Side-chain swaps in a nanobody against a DUF1428 family protein

The target is a DUF1428 family protein from Aquibacillus.

Target sequence: MYTNLYFYLVSSETIDEFMELRHQISDIMLAYGTLEDRVYTTVTEKDSDLHKRFFTILNAEPDEQIILRQTVYRNFSHYVEICEQTKEDDTMKTLTNSVNQLVHGTKMVSASFLCE

Starting nanobody, numbered sequentially along the chain: DVQLVESGGGLVQPGGSLRLSCAASGRTDRINAMGWFRQAPGKAREFVVAISVNGITYDAVSLEGRFTISRDNAKNTVYLQINSLRPEDTAVYYCASSLIFDLLAMEHGVAIDYWGQGTLVTVSS

Folding the sequences together gives this model.
Amino acid sequence: MYTNLYFYLVSSETIDEFMELRHQISDIMLAYGTLEDRVYTTVTEKDSDLHKRFFTILNAEPDEQIILRQTVYRNFSHYVEICEQTKEDDTMKTLTNSVNQLVHGTKMVSASFLCE
Amino acid sequence: DVQLVESGGGLVQPGGSLRLSCAASGRTDRINAMGWFRQAPGKAREFVVAISVNGITYDAVSLEGRFTISRDNAKNTVYLQINSLRPEDTAVYYCASSLIFDLLAMEHGVAIDYWGQGTLVTVSS
């Protein structure tokens, strides 16, 4: 399975709108055949040094939250196919533009992973 | 609906610099990212650098920061500044634009909506 992970740094002020737009984007990706598209928030950890280190490594500001998006495809060719199909979807174009305008200087890191 | 026209390619010596331009025309209001790719003879097209509608730039780590993208919003034009040119930088350079912004897809040249015709950069002693 071909898996992409995206970590977004989103201000607390905008996080609710960001999550709403991301959920709508995820629904469209699933409708096109993505095997999984899920968005996660961080769990509140009062005394976790590892959690604090995670925020430090990603250069999160005090008012920022870390959002994880996970997408899963059968393989790289499936990933390419879904990307090529969704780029022609007018709703996807509108939602993507709205997300990009919502997040100043998109603070994001990402990588692709294989199962096994 | 969108046309991309590159210019500024040419012959340069190693260690030199070049500035490439890409003018976008047509329905440019929905473009979320523009960028540059290059293709050396006999090789796959590879990602060089991109700039988002919000002005955030991303470049290929292997290019060691020698490639800088900038944008003139008034002219719908992006520029590629290439510094410390090396013979391995010899390639056709393509401008690209995308209506979605997904850095992983863009790095693979996937989900690109429009491509320019390319401009040749030759680096030789």

All structures and binding outcomes here are computational estimates, and none has been measured.

The first step makes V53S in CDR2 of the starting design, which serves as the template (the best design so far). The modeled complex suggests that binding is essentially unchanged. V53 packs against the target's helical N100, whereas serine hydrogen-bonds to it. One modest contact apparently replaces another, and the template keeps valine.

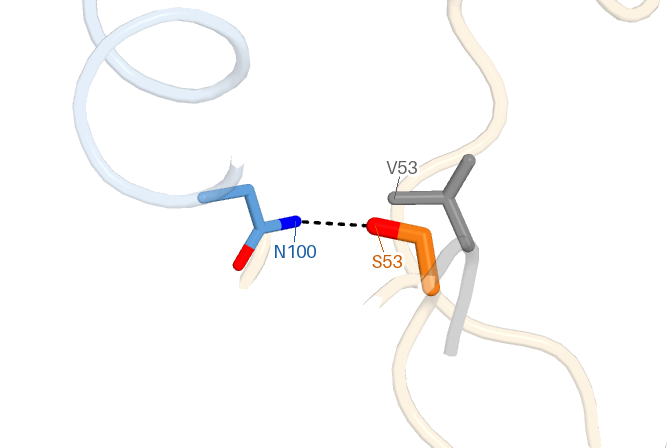
V53S beside target N100, with the old side chain in gray, the new one in orange and target residues in blue. These views use one predicted model apiece and draw its polar contacts as dashes; the text follows the consensus of the predictions, so the two can differ.

Variant N32T, in CDR1, is predicted to preserve affinity. N32 hydrogen-bonds to target N100, while the shorter threonine only grazes that residue and T96. The bond seems dispensable, but the swap offers no gain and is not kept.

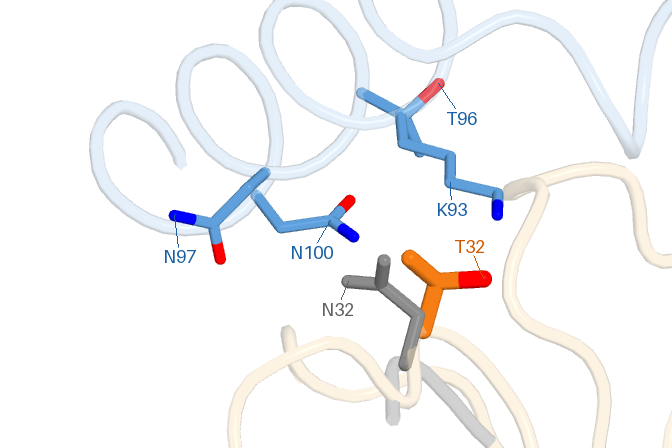
N32T with target K93, T96, N97 and N100.

With N32Q and the CDR3 swap V110N both present, the binder's hold is expected to loosen. The template's N32 bonds to target N100, and its V110 packs against target V80 and E84. The variant has no reliable pose. A polar amide may suit that helical patch less than valine does, but the swaps cannot be separated, and both are dropped.

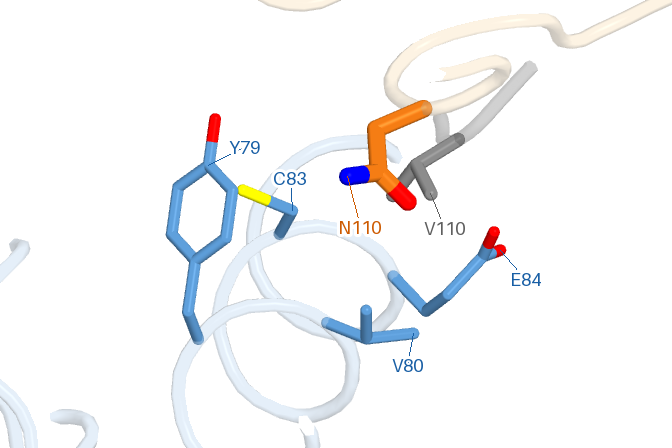
V110N, overlaid on the template's pose, with target Y79, V80, C83 and E84.

Modeling I100D with H108E, both in CDR3, suggests poorer binding. In the template, I100 rests on target K87 and H108 on target F76. The variant's placement is uncertain. Either carboxylate could be costly to shield from water at a packing contact, and neither is retained.

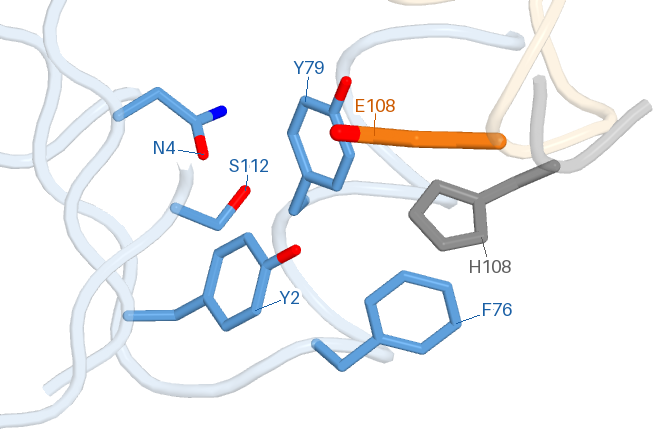
H108E, overlaid on the template's pose, with target Y2, N4, F76, Y79 and S112.

For the CDR3 pair L99F and D102L, the model suggests looser binding. L99 packs against target K93, and D102 hydrogen-bonds to Y6 on a target strand. Leucine cannot make that bond, although without a dependable pose this step alone cannot assign the loss. The template stands.

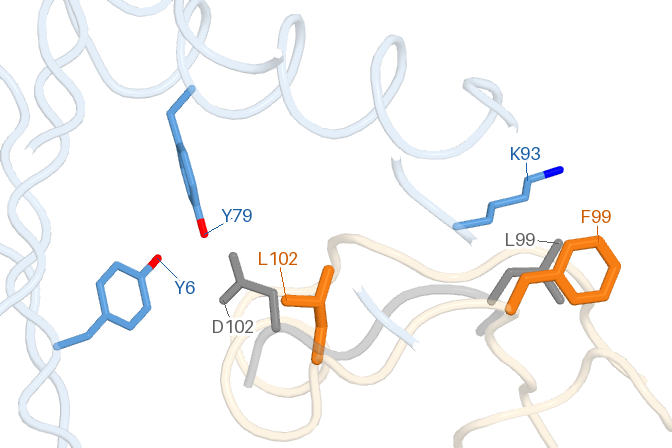
D102L and L99F, overlaid on the template's pose, with target Y6, Y79 and K93.

Variant I112F, in CDR3, is predicted to lower affinity. I112 hydrogen-bonds to target K87 through its backbone, which phenylalanine could also do in principle. The ring may instead disturb the loop's shape, but the variant's pose is too uncertain to tell. Isoleucine stays.

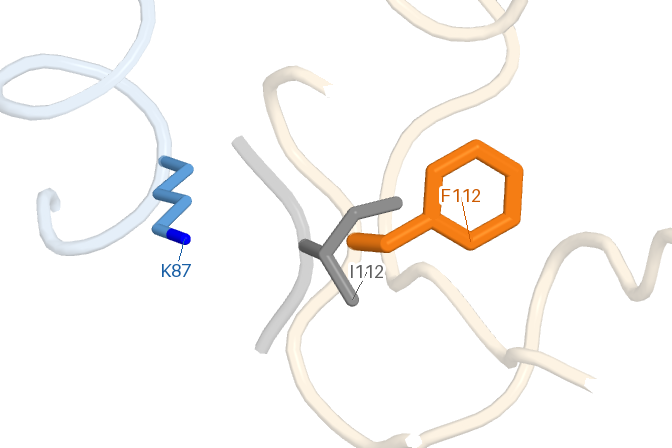
I112F with target K87.

With L99F alone, the binder's grip is expected to hold. Phenylalanine packs against target K93 as leucine does. Elsewhere, binder R30 gains a salt bridge to target D90 but also approaches the like-charged K93. The swap is not kept, though its neutrality points to D102L as the likely liability in the earlier pair.

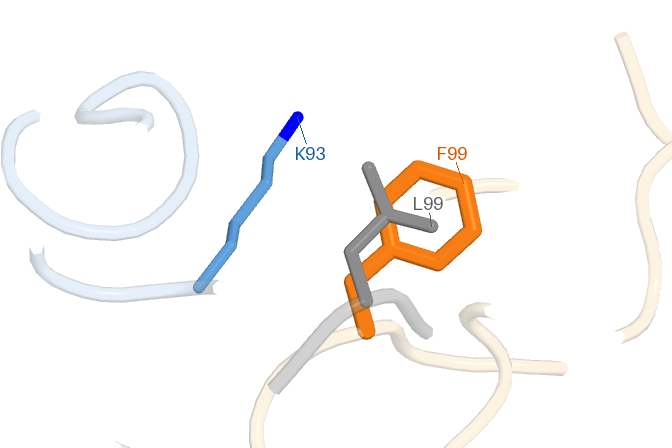
L99F with target K93.

Evaluating L104F, in CDR3, suggests poorer binding. L104 nestles against the target's strand residues N4, Y6 and S110, and the variant cannot be placed with confidence. A larger, rigid ring probably fits this site badly, so leucine remains.

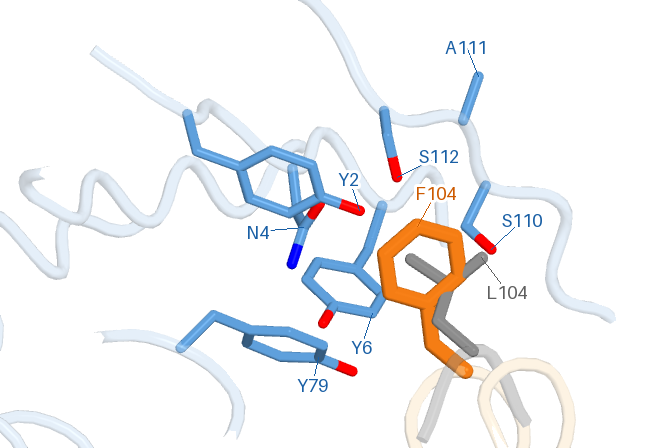
L104F with target Y2, N4, Y6, Y79, S110, A111 and S112.

The modeled complex suggests that L99V with H108Q tightens binding. Valine packs against target K87, where leucine lay against K93. Histidine's packing on target F76 gives way to glutamine's hydrogen bonds with target Y2, Y79 and S112, along with packing on Y79. A flexible amide that both donates and accepts bonds plausibly suits these three hydroxyls, although neither swap is tested alone.

Other contacts shift as well. Binder V110 now reaches target F76, and binder D113 packs against target K87 and forms a salt bridge with it. Three hydrogen bonds are lost: binder N32 to target N100, binder N54 to the backbone of target V103, and the backbone of binder A105 to target Y79. The double variant becomes the template.

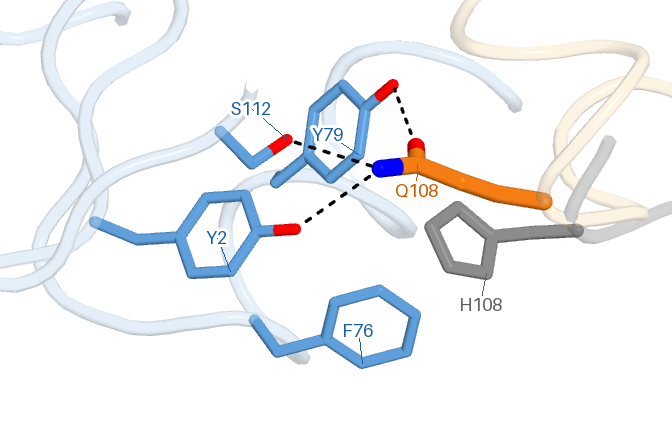
H108Q with target Y2, F76, Y79 and S112.

Variant F101W, in CDR3, is predicted to leave affinity about the same. Both rings pack against target N100, and tryptophan adds a hydrogen bond to it. The site appears to accept a larger aromatic group without rewarding the extra bond, and phenylalanine is retained.

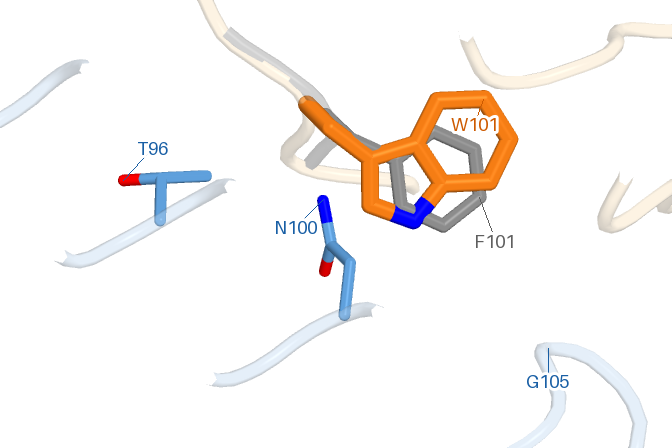
F101W with target T96, N100 and G105.

Once Y58R is present in CDR2, the binder's hold is expected to tighten. Tyrosine has no stable contact with the target, whereas arginine hydrogen-bonds to both the backbone and the side chain of target S110. Its long reach and multiple donors likely provide a new anchor on this strand. Binder D102 also gains packing on target Y6, while binder L103 and D113 lose their packing on target M108 and K87, respectively. R58 joins the template.

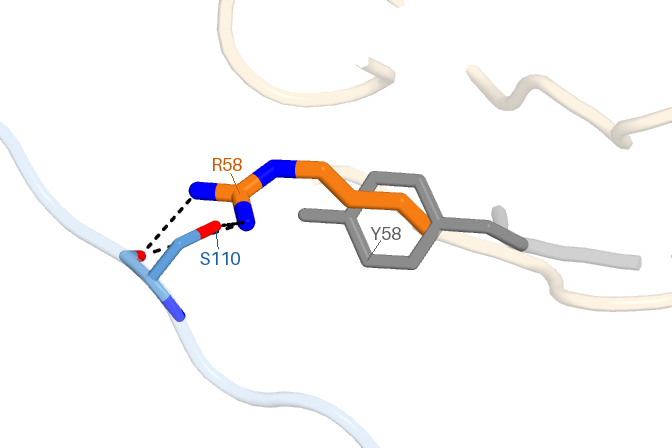
Y58R with target S110.

Modeling F101K with A105V, both in CDR3, suggests much poorer binding. In the template, F101 lies across T96, N97 and N100 of a target helix, and A105 only brushes target Y79. No reliable pose emerges for the variant. Lysine gives up the broad ring surface and valine may crowd the loop, so either could be responsible. Both are discarded.

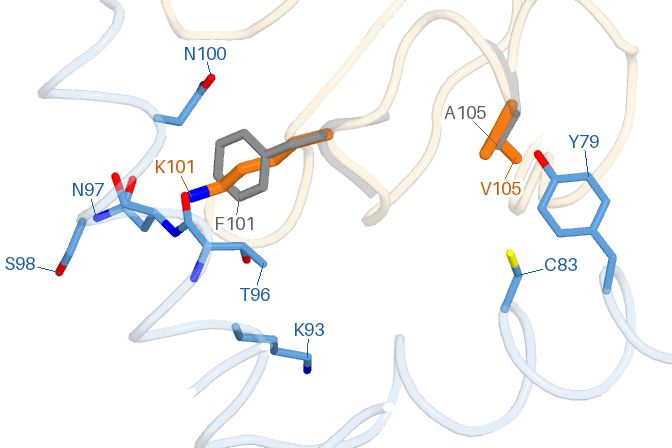
F101K and A105V, overlaid on the template's pose, with target Y79, C83, K93, T96, N97, S98 and N100.

For I56V in CDR2, the model suggests no real change in binding. Both side chains make only glancing contact with T106 in a target loop, so one carbon fewer probably matters little. The template keeps isoleucine.

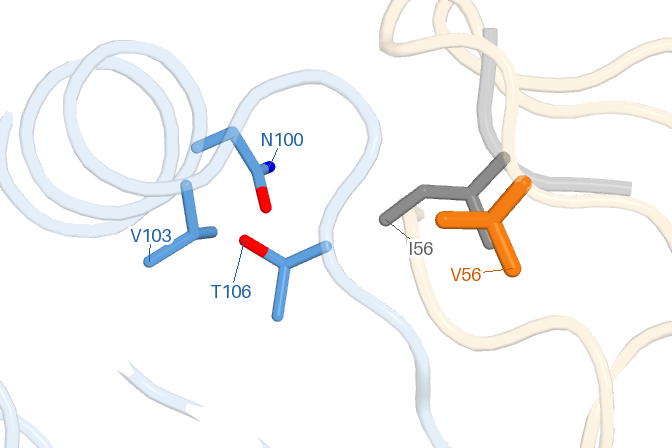
I56V with target N100, V103 and T106.

Variant S52T, also in CDR2, is predicted to enhance affinity greatly. Neither serine nor threonine contacts the target steadily, and the only new interaction is a salt bridge from binder R30 to target E88. The branched threonine may steady the binder's loops, but the contacts do not readily explain so large a gain. T52 is carried forward.

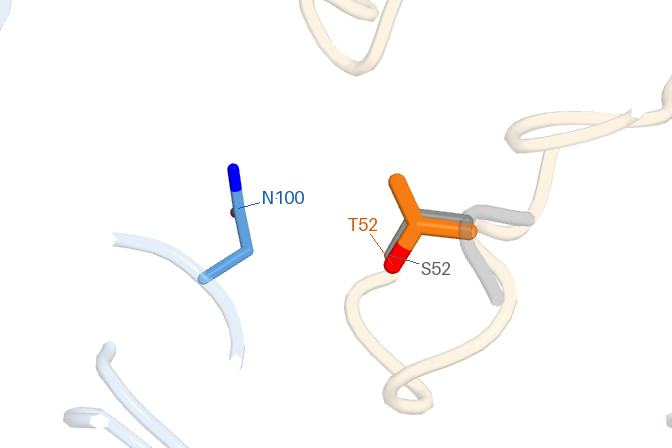
S52T with target N100.

With Q108Y in place, the binder's hold is expected to loosen sharply. Q108 bonds to target Y2, Y79 and S112, and the variant has no trustworthy pose. Tyrosine is probably too bulky and rigid to reproduce that network. Glutamine stays.

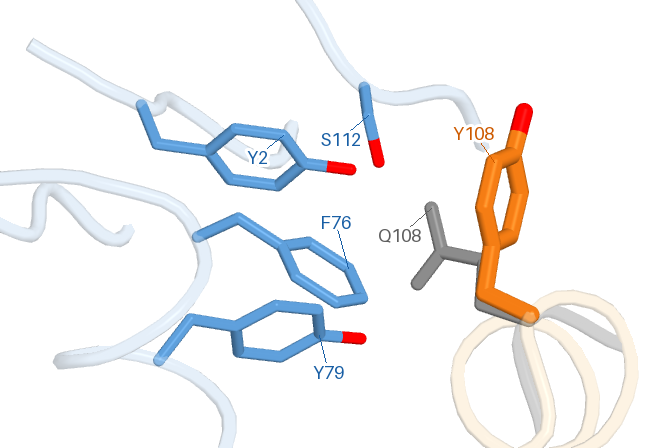
Q108Y, overlaid on the template's pose, with target Y2, F76, Y79 and S112.

Evaluating L104N with A111P, both in CDR3, suggests far poorer binding. L104 packs against target N4, Y6, S110 and A111, while the binder's own A111 lightly touches target C83, E84 and K87. The variant's pose is unresolved. Asparagine sacrifices nonpolar packing and proline constrains the backbone, but their shares of the loss are unknown. Neither is kept.

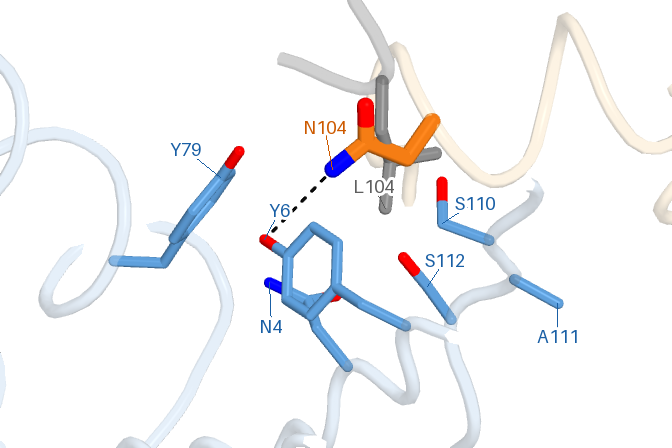
L104N with target N4, Y6, Y79, S110, A111 and S112.

The model suggests that G109R with V110P, again in CDR3, loosens binding severely. G109 has no consistent target contact, whereas V110 packs against target F76, V80 and C83. The variant cannot be positioned reliably. Losing a flexible glycine or introducing proline could each distort this stretch of the loop, and the template is unchanged.

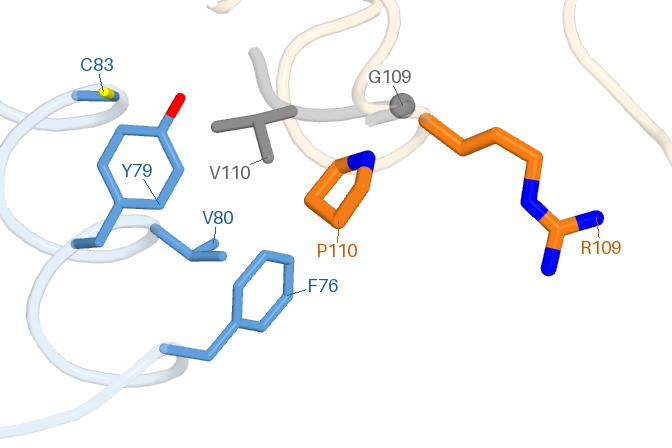
V110P and G109R, overlaid on the template's pose, with target F76, Y79, V80 and C83.

The best design carries S52T, Y58R, L99V and H108Q. It has a confidently modeled interface and is predicted to bind far better than the starting nanobody.

Final sequence: DVQLVESGGGLVQPGGSLRLSCAASGRTDRINAMGWFRQAPGKAREFVVAITVNGITRDAVSLEGRFTISRDNAKNTVYLQINSLRPEDTAVYYCASSVIFDLLAMEQGVAIDYWGQGTLVTVSS

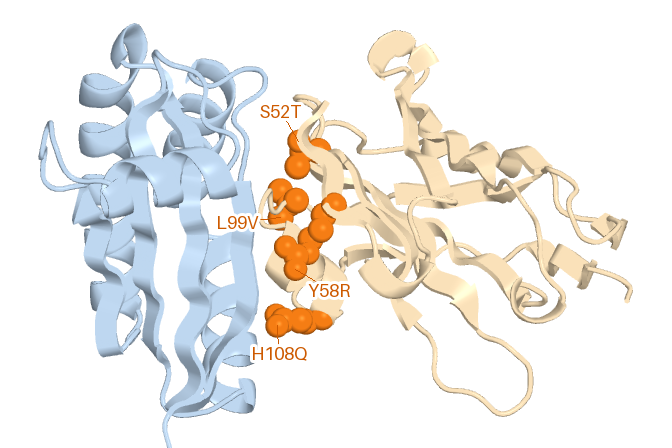
The final complex, with the target in pale blue, the binder in pale orange and the side chains that differ from the start as orange spheres.

The predictions favor a binder whose CDR3 spans the target's strands and neighboring helices. Toward the strands, they favor leucine at binder position 104 for packing, aspartate at 102 for target Y6, glutamine at 108 for the hydroxyls of target Y2, Y79 and S112, and arginine at CDR2 position 58 for target S110. Toward the helices, they favor an aromatic ring at 101 against target T96, N97 and N100, valine at 110 against target F76, V80 and C83, and aliphatic residues at 99 and 100 against target K87. Binder R30 and D113 add salt bridges to target E88 and K87, though each also lies near a like charge. Threonine is preferred at 52 despite making no steady contact, while 32, 53 and 56 each tolerate a modest swap.

The clearest swaps to avoid are phenylalanine at 104 or 112 and tyrosine at 108, each of which weakens predicted binding on its own. Leucine at 102 is a likely liability too. Charged or polar replacements for the nonpolar CDR3 contacts, and proline at 110 or 111, also appear unfavorable, although that evidence comes only from paired swaps.